Antibody Fv design against a bacterial HMA domain-containing protein

The binder covers a surface of helices and neighboring loops on a bacterial HMA domain-containing protein. Alanines and leucines lie along the helices, among polar and charged side chains.

Target sequence: MFKSITFEVIGDQRLNCEKCEQRVTRLLTPLGGVRQVHAQAHDQRINVLFDTTAVEPAALAACLGEAGYETRVVG

Starting heavy and light variable domains: VH: QVQLVQSGAEVKKPGASVKVSCKAFGYTFTYSFDHWVRQAPGQGLEWVGWIFIPYDIPRYAQKFQGRVTMTRDTSISTAYMELSRLRSDDTAVYYCARVDFTYYGHRKIYWGQGTMVTVSS VL: DIQMTQSPSSVSASVGDRVTIACQASQSISYALNWYQQRPGKAPQLLIYKTSNLQSGVPSRFSGSGSGTDFTLTINSLQPEDFATYYCQQRLNGASTFGGGTKLEIK

Here is the predicted structure of the unmutated complex.
Amino acid sequence: MFKSITFEVIGDQRLNCEKCEQRVTRLLTPLGGVRQVHAQAHDQRINVLFDTTAVEPAALAACLGEAGYETRVVG
Amino acid sequence: QVQLVQSGAEVKKPGASVKVSCKAFGYTFTYSFDHWVRQAPGQGLEWVGWIFIPYDIPRYAQKFQGRVTMTRDTSISTAYMELSRLRSDDTAVYYCARVDFTYYGHRKIYWGQGTMVTVSS
Amino acid sequence: DIQMTQSPSSVSASVGDRVTIACQASQSISYALNWYQQRPGKAPQLLIYKTSNLQSGVPSRFSGSGSGTDFTLTINSLQPEDFATYYCQQRLNGASTFGGGTKLEIK
């Protein structure tokens, strides 16, 4: 079953430009179960469409954290 | 307590490959990044790369692209680093380091004991 | 590639002294800078992450500051157990580069 989750970037490392957005997409897309990633620097949001049977939100957050992005779930 | 145990010391000839293992004890199937860091005798630290477990997604330092492969076997809680086309300047202690996350984003870093790899003709 | 330049390469100081160690990045890394302590024959230990955040269990005499390209580790009131080599590490975008290290010797 696919669901959407939204992360807000809240730490010191921010999404600053289109390159940052593309980098986040390339980071998350290889995870099995991730269908779509949409990172927006303007509002510091990362939307992920994912298969709940293949990947957990905690794994998405951990992957973002290792790339330096502190996040919280906002939707 | 979490403990990382690495495979034993290796002596290799130039041109060969080496595969170092890093097995976790007291640790169960959480999401983690297993980093590999090396240190030549009397020298500083050098990052080799990491692998995101269990998803088998690696990232390598540019210097090692094409010569390093990081893999894992989640059934035995073990990560591997293989370095090919060895040369004498690859002589170093190779450390694995596992970054563990809590649900609040706190970090705990566990280090293996190091594996000496000696490359000599 | 981001290069990390660490200075000095070694420093000799007395117990109780204040020591500063500098680290400079070849391009901006924002706040993505960690500090490690390594004692002889041991694996490194994280002291400070993201420039100024003390790792759990690290004494408050350690502090970090900076941003962009210029960063500093400060040890206030140096103790005998602080004899070690210190490394900075950049972590921009999940990559990593270490500085060359600073060996701290206690007089």

Numbering runs sequentially along each chain. Binder residues are marked heavy or light, and all others belong to the target. Both the structures and the shifts in binding are computed from modelled interfaces, not measured.

1. The starting design has no reliable pose from which to read contacts. What follows from changing heavy tyrosine 31 to leucine and light serine 30 to glutamine? Prediction: The mutant comes out far ahead and becomes the parent sequence. Heavy Leu31 rests on Ala58, Ala59 and Ala62, while light Gln30 hydrogen-bonds to the Arg14 backbone. Leucine plausibly suits this alanine patch, but either change could be responsible.

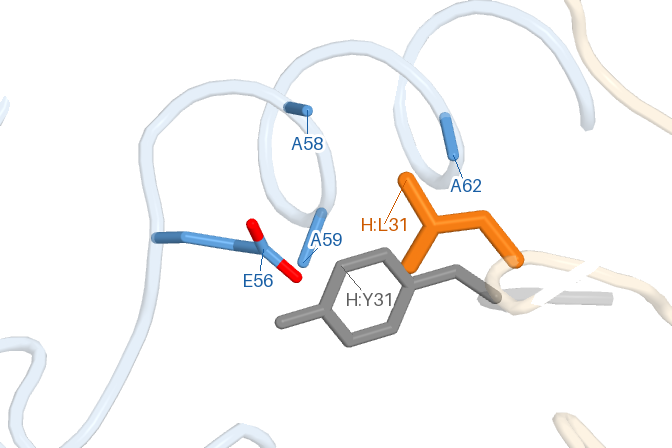
Heavy tyrosine 31 to leucine beside Glu56, Ala58, Ala59 and Ala62, with the old side chain gray, the new one orange and target residues blue. In every panel, a dashed line is a polar contact in that particular model; the discussion ignores those that don't recur across predictions.

2. Light Asn93 lies against Arg23 and shares a backbone hydrogen bond with Ala67. How does light asparagine 93 to aspartate fare? Prediction: Modelled affinity rises, and the change is kept. Light Asp93 stays against Arg23 without the Ala67 bond. The backbones of light Ile29 and light Tyr31 now bond to Gln13, and light Gln30 meets Arg14, so the benefit may come from better seating of that loop.

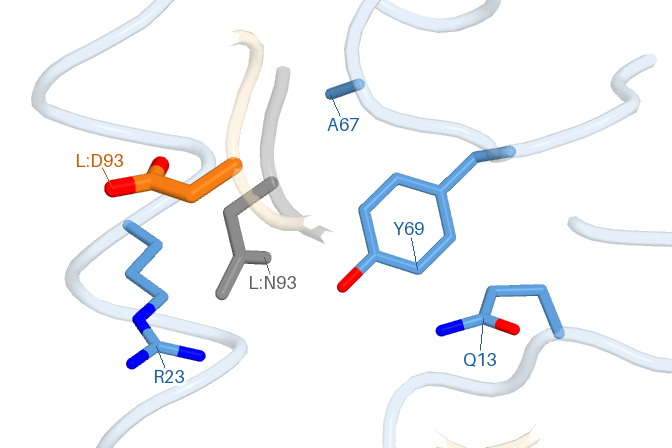
Light asparagine 93 to aspartate, with Gln13, Arg23, Ala67 and Tyr69.

3. Light Ala32 hydrogen-bonds to Gln13 through its backbone. What does light alanine 32 to serine do? Prediction: It is expected to hurt, so the parent sequence stays. Serine keeps that bond and adds another to Gln13, leaving the setback unexplained by contacts.

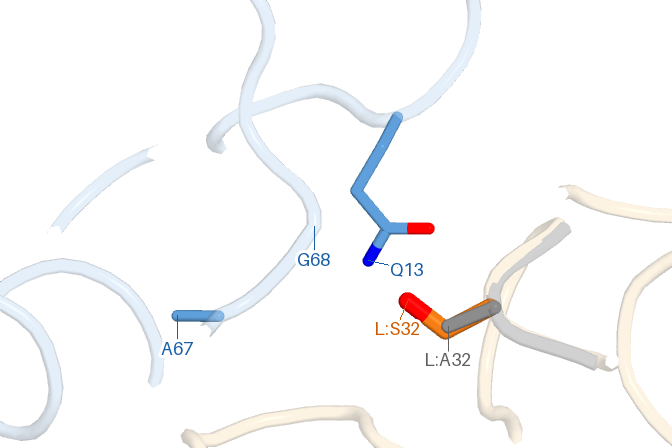
Light alanine 32 to serine, with Gln13, Ala67 and Gly68.

4. Heavy Phe33 covers Ala62, Cys63 and Glu66, while light Gly94 grazes Glu66 and Ala67. What about heavy phenylalanine 33 to leucine with light glycine 94 to histidine? Prediction: The mutant falls far behind and is dropped. No dependable pose emerges. Lost aromatic packing or crowding by histidine could be the cause.

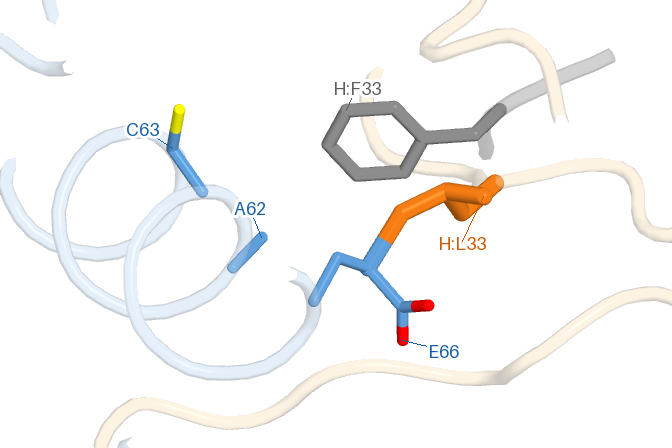
Heavy phenylalanine 33 to leucine, with Ala62, Cys63 and Glu66.

5. Heavy Phe101 sits on Gly65 and Glu66, and light Arg91 bonds to the Glu66 backbone. How do heavy phenylalanine 101 to isoleucine and light arginine 91 to asparagine compare with the parent sequence? Prediction: Computed affinity is lower, and neither is kept. Both positions retain their contacts, although light Gln30 no longer lies against Arg14. The smaller side chains may fill the site less well.

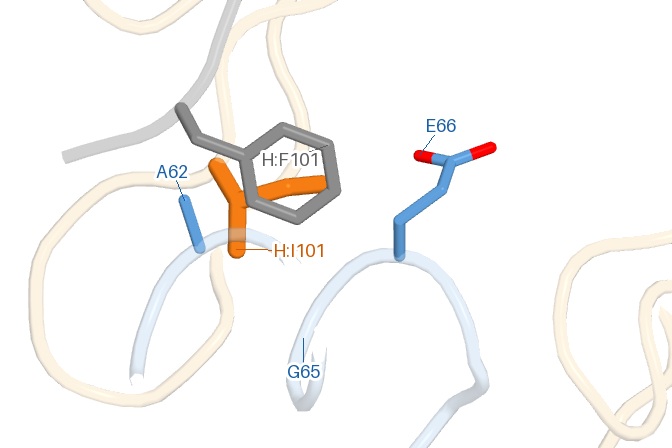
Heavy phenylalanine 101 to isoleucine, with Ala62, Gly65 and Glu66.

6. Heavy Tyr55 touches Leu31, Val55 and Ala59 and bonds to the Glu56 backbone; light Tyr31 contacts Asp12 and Gln13. What comes of heavy tyrosine 55 to methionine with light tyrosine 31 to histidine? Prediction: The effect is negative, and the parent sequence stands. Light His31 preserves its contacts. Heavy Met55 touches Leu31, Gly32 and Val55 but loses Ala59 and Glu56, and heavy Phe52 leaves Leu31. That suggests, without isolating it, a cost from the heavy change.

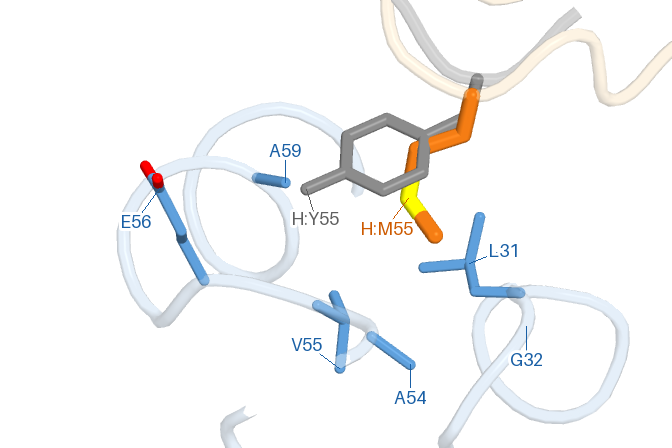
Heavy tyrosine 55 to methionine, with Leu31, Gly32, Val55, Glu56 and Ala59.

7. Heavy Leu31 rests on Ala58 and Ala59, while heavy Phe101 and light Arg91 both engage Glu66. What happens with heavy leucine 31 to phenylalanine, heavy phenylalanine 101 to leucine and light arginine 91 to leucine? Prediction: Modelled affinity falls, and the changes are discarded. Heavy Phe31 adds contact with Glu56, but the new leucines only brush the target, and light Lys50 loses its salt bridge to Glu70. A looser hold around Glu66 may be responsible.

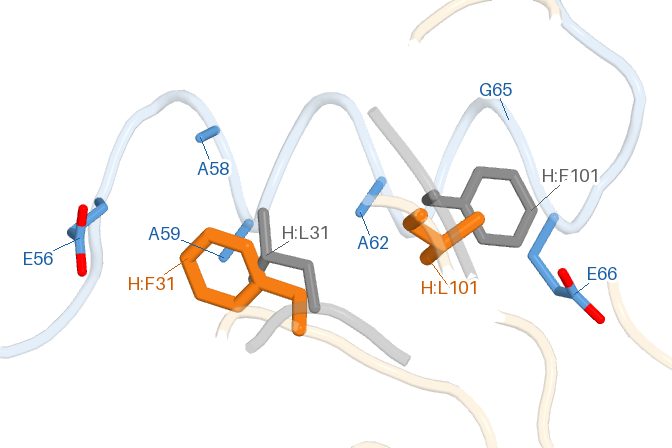
Heavy leucine 31 to phenylalanine and heavy phenylalanine 101 to leucine, with Glu56, Ala58, Ala59, Ala62 and Glu66.

8. Heavy Phe52 lies over Leu31, Ala59, Ala62 and Cys63, a patch partly shared with heavy Tyr55; heavy Phe101 covers Gly65 and Glu66. Where do heavy phenylalanine 52 to leucine, heavy tyrosine 55 to glutamate and heavy phenylalanine 101 to valine lead? Prediction: The mutant comes out far behind and is set aside. In an altered pose, heavy Leu52 meets Leu27, heavy Glu55 pairs with Arg26 and touches Pro30, and heavy Val101 meets Cys63. Removing these rings together probably undermines the original packing.

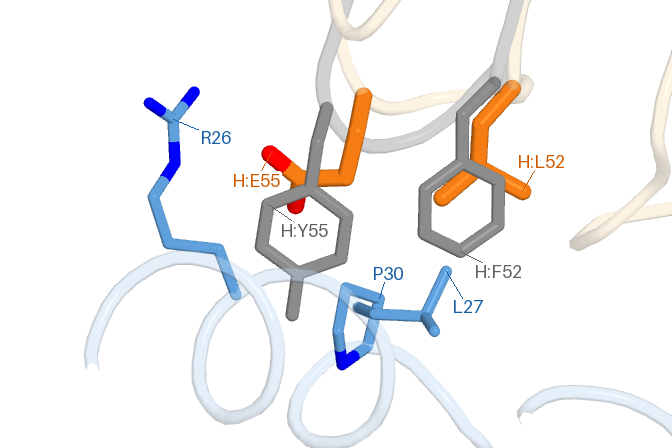
Heavy tyrosine 55 to glutamate and heavy phenylalanine 52 to leucine near Arg26, Leu27 and Pro30, with the parent overlaid on the mutant's pose.

9. Heavy Tyr55 covers Leu31, Val55 and Ala59, light Arg91 bonds to Glu66, and light Gly94 skims Glu66 and Ala67. What of heavy tyrosine 55 to lysine, light arginine 91 to glutamine and light glycine 94 to methionine? Prediction: Computed affinity falls sharply, so none is kept. Heavy Lys55 shifts to Gly32 and the Ala54 backbone, light Gln91 retains the Glu66 bond, and light Met94 reaches Arg26. Light Asp93 loses Arg23. Contacts gained elsewhere, with Ala58 and Gly68, perhaps cannot offset the missing ring or the bulk replacing glycine.

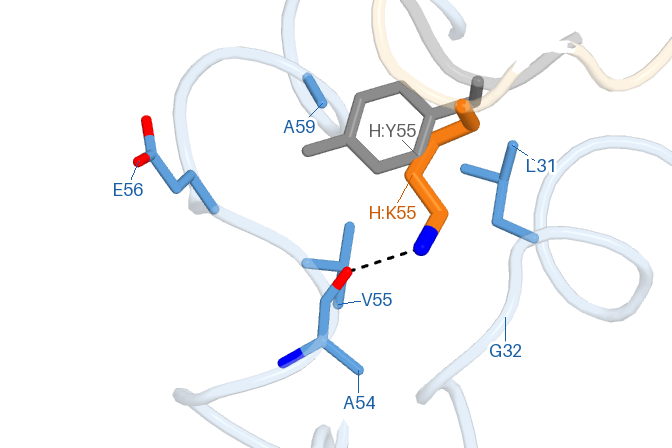
Heavy tyrosine 55 to lysine, with Leu31, Gly32, Ala54, Val55 and Ala59.

10. Heavy Phe101 rests against Gly65 and Glu66. How does heavy phenylalanine 101 to tyrosine fare? Prediction: It is expected to help and joins the parent sequence. The ring also reaches Ala62, and hydrogen bonds form to the Gly65 and Glu66 backbones and the Glu66 side chain. The added hydroxyl appears to outweigh losing the salt bridge between light Lys50 and Glu70.

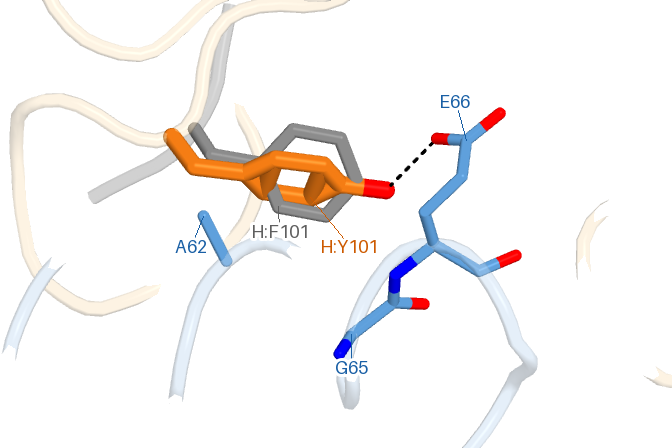
Heavy phenylalanine 101 to tyrosine, with Ala62, Gly65 and Glu66.

11. Heavy Tyr104 has no lasting target contact, light Arg91 now forms a salt bridge with Glu66, and light Asp93 touches Arg23. What results from heavy tyrosine 104 to glycine, light arginine 91 to lysine and light aspartate 93 to glycine? Prediction: Modelled affinity is higher, and all are carried forward. Heavy Gly104 makes no steady contact, light Lys91 keeps the bridge, and light Gly93 restores the backbone bond to Ala67. Glycine's flexibility may ease that approach, though no single change can take the credit.

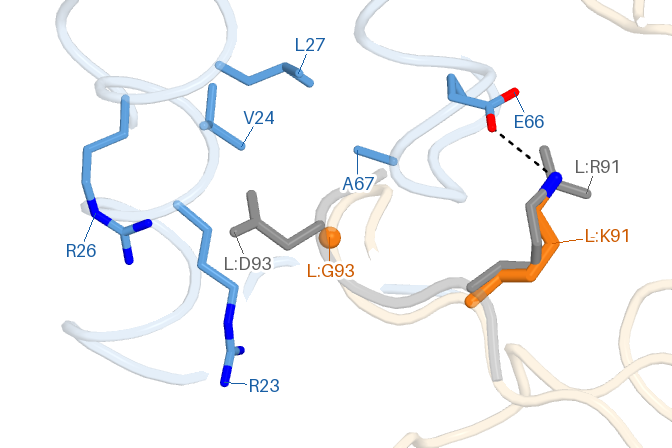
Light aspartate 93 to glycine and light arginine 91 to lysine, with Arg23, Glu66 and Ala67.

12. Heavy Ile57 nestles against Pro30 and Leu31. What does heavy isoleucine 57 to aspartate do? Prediction: The effect is strongly negative, and isoleucine stays. The binder adopts another pose, with heavy Asp57 salt-bridged to Arg23. The nonpolar patch probably cannot repay the cost of stripping water from a carboxylate.

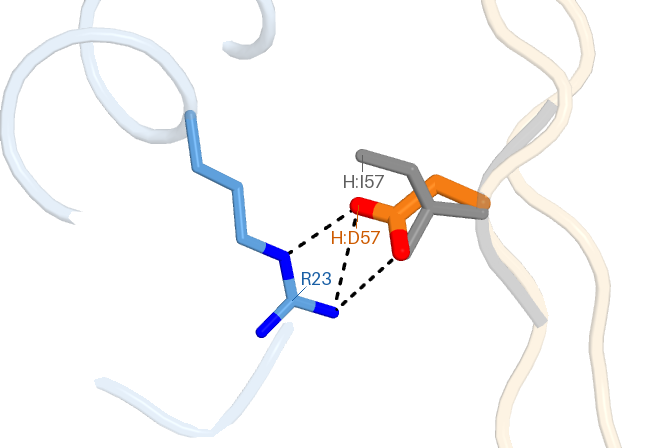
Heavy isoleucine 57 to aspartate near Arg23, with the parent overlaid on the mutant's pose.

13. Heavy Thr30 makes no persistent contact. What if heavy threonine 30 to glycine accompanies heavy isoleucine 57 to aspartate at the Pro30 and Leu31 patch? Prediction: The pair lands far behind and is dropped. Heavy Gly30 finds no partner either, and the pose again shifts as heavy Asp57 pairs with Arg23. The aspartate alone could account for this.

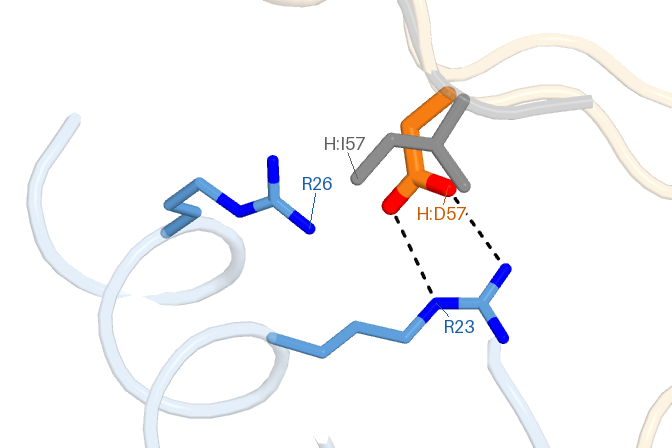
Heavy isoleucine 57 to aspartate near Arg23 and Arg26, with the parent superimposed on the mutant.

14. The backbones of light Ala32 and light Gly93 bond to Gln13 and Ala67 respectively, and heavy Ile57 covers Pro30 and Leu31. How do heavy isoleucine 57 to aspartate, light alanine 32 to serine and light glycine 93 to aspartate fare together? Prediction: Computed affinity is much lower, and the parent sequence remains. Both bonds vanish in a changed pose, with heavy Asp57 bridging to Arg23 and light Asp93 only skimming the target. The heavy change is again the likeliest cause.

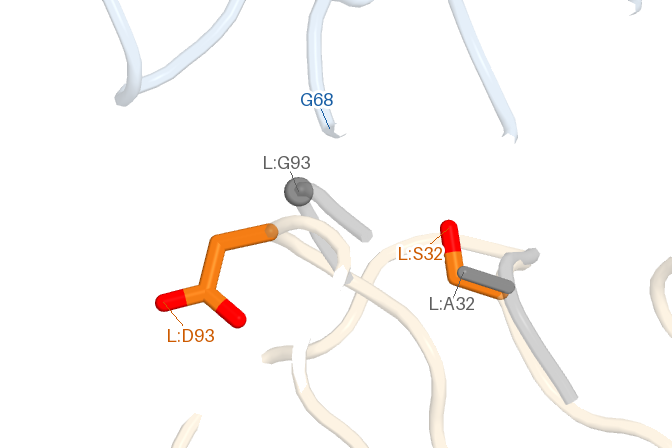
Light glycine 93 to aspartate and light alanine 32 to serine near Gly68, with the parent superimposed on the mutant.

15. Light Asn53 has no steady partner on the target. What follows from light asparagine 53 to arginine? Prediction: Modelled affinity is about level, and the change is not adopted. Light Arg53 forms a salt bridge with Glu70, perhaps too exposed to water to add much.

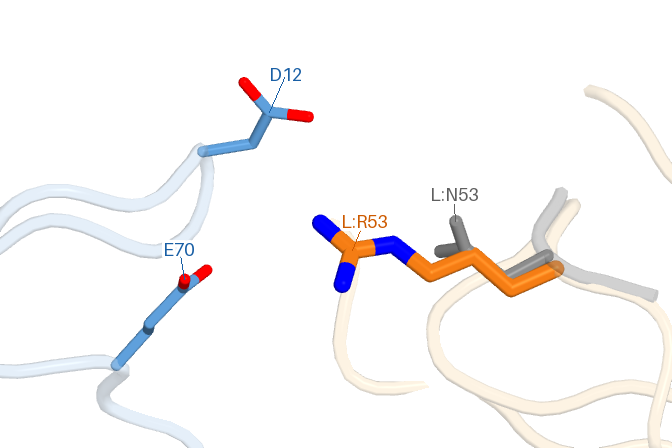
Light asparagine 53 to arginine, with Asp12 and Glu70.

16. With heavy Ile57 on Pro30 and Leu31 and light Ala32 bonded to Gln13, what do heavy isoleucine 57 to aspartate and light alanine 32 to serine produce? Prediction: They are expected to hurt greatly and are discarded. The binder repositions, heavy Asp57 pairs with Arg23, and light Ser32 has no stable contact. Lost nonpolar packing is again the probable reason.

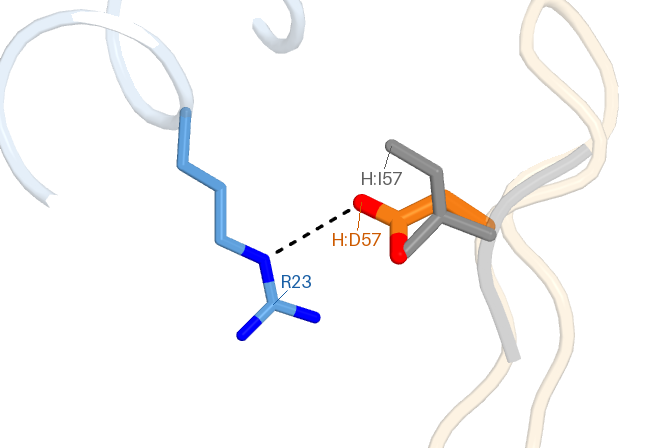
Heavy isoleucine 57 to aspartate beside Arg23, with the parent laid over the mutant's pose.

The best design is mutant 11, far ahead of the start in the prediction and with a confidently modelled interface. It carries heavy Leu31, Tyr101 and Gly104, and light Gln30, Lys91 and Gly93.

Final sequences: VH: QVQLVQSGAEVKKPGASVKVSCKAFGYTFTLSFDHWVRQAPGQGLEWVGWIFIPYDIPRYAQKFQGRVTMTRDTSISTAYMELSRLRSDDTAVYYCARVDYTYGGHRKIYWGQGTMVTVSS VL: DIQMTQSPSSVSASVGDRVTIACQASQSIQYALNWYQQRPGKAPQLLIYKTSNLQSGVPSRFSGSGSGTDFTLTINSLQPEDFATYYCQQKLGGASTFGGGTKLEIK

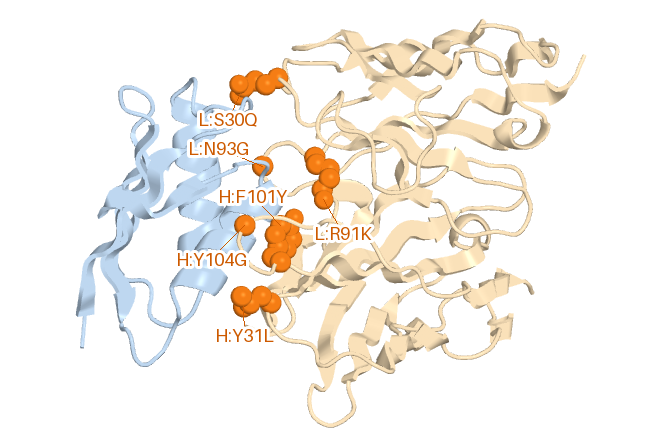
The final complex, with the target pale blue, the binder pale orange and side chains that differ from the start as orange spheres.

The predictions favor nonpolar cover from the heavy chain: heavy Leu31 on Ala58 and Ala59, heavy Ile57 on Pro30 and Leu31, and aromatic rings at heavy 33, 50, 52 and 55 across the surface formed by Leu27, Leu31, Val55, Ala59, Ala62 and Cys63. Around Glu66 they favor hydrogen-bonding partners, heavy Tyr101 and heavy His35, with a positive side chain at light 91. The light chain also holds Gln13 through the backbones of light 29, 31 and 32, Arg14 through light Gln30, Arg23 through light Leu92, and Ala67 through the backbone of light Gly93.

The predictions argue most clearly against aspartate at heavy 57, and also against serine at light 32. Removing the rings at heavy 33, 52, 55 or 101, or enlarging light Gly94, looks unfavorable too, though only combined changes support this. A new salt bridge does not by itself raise predicted affinity, and it appears a poor trade for nonpolar packing.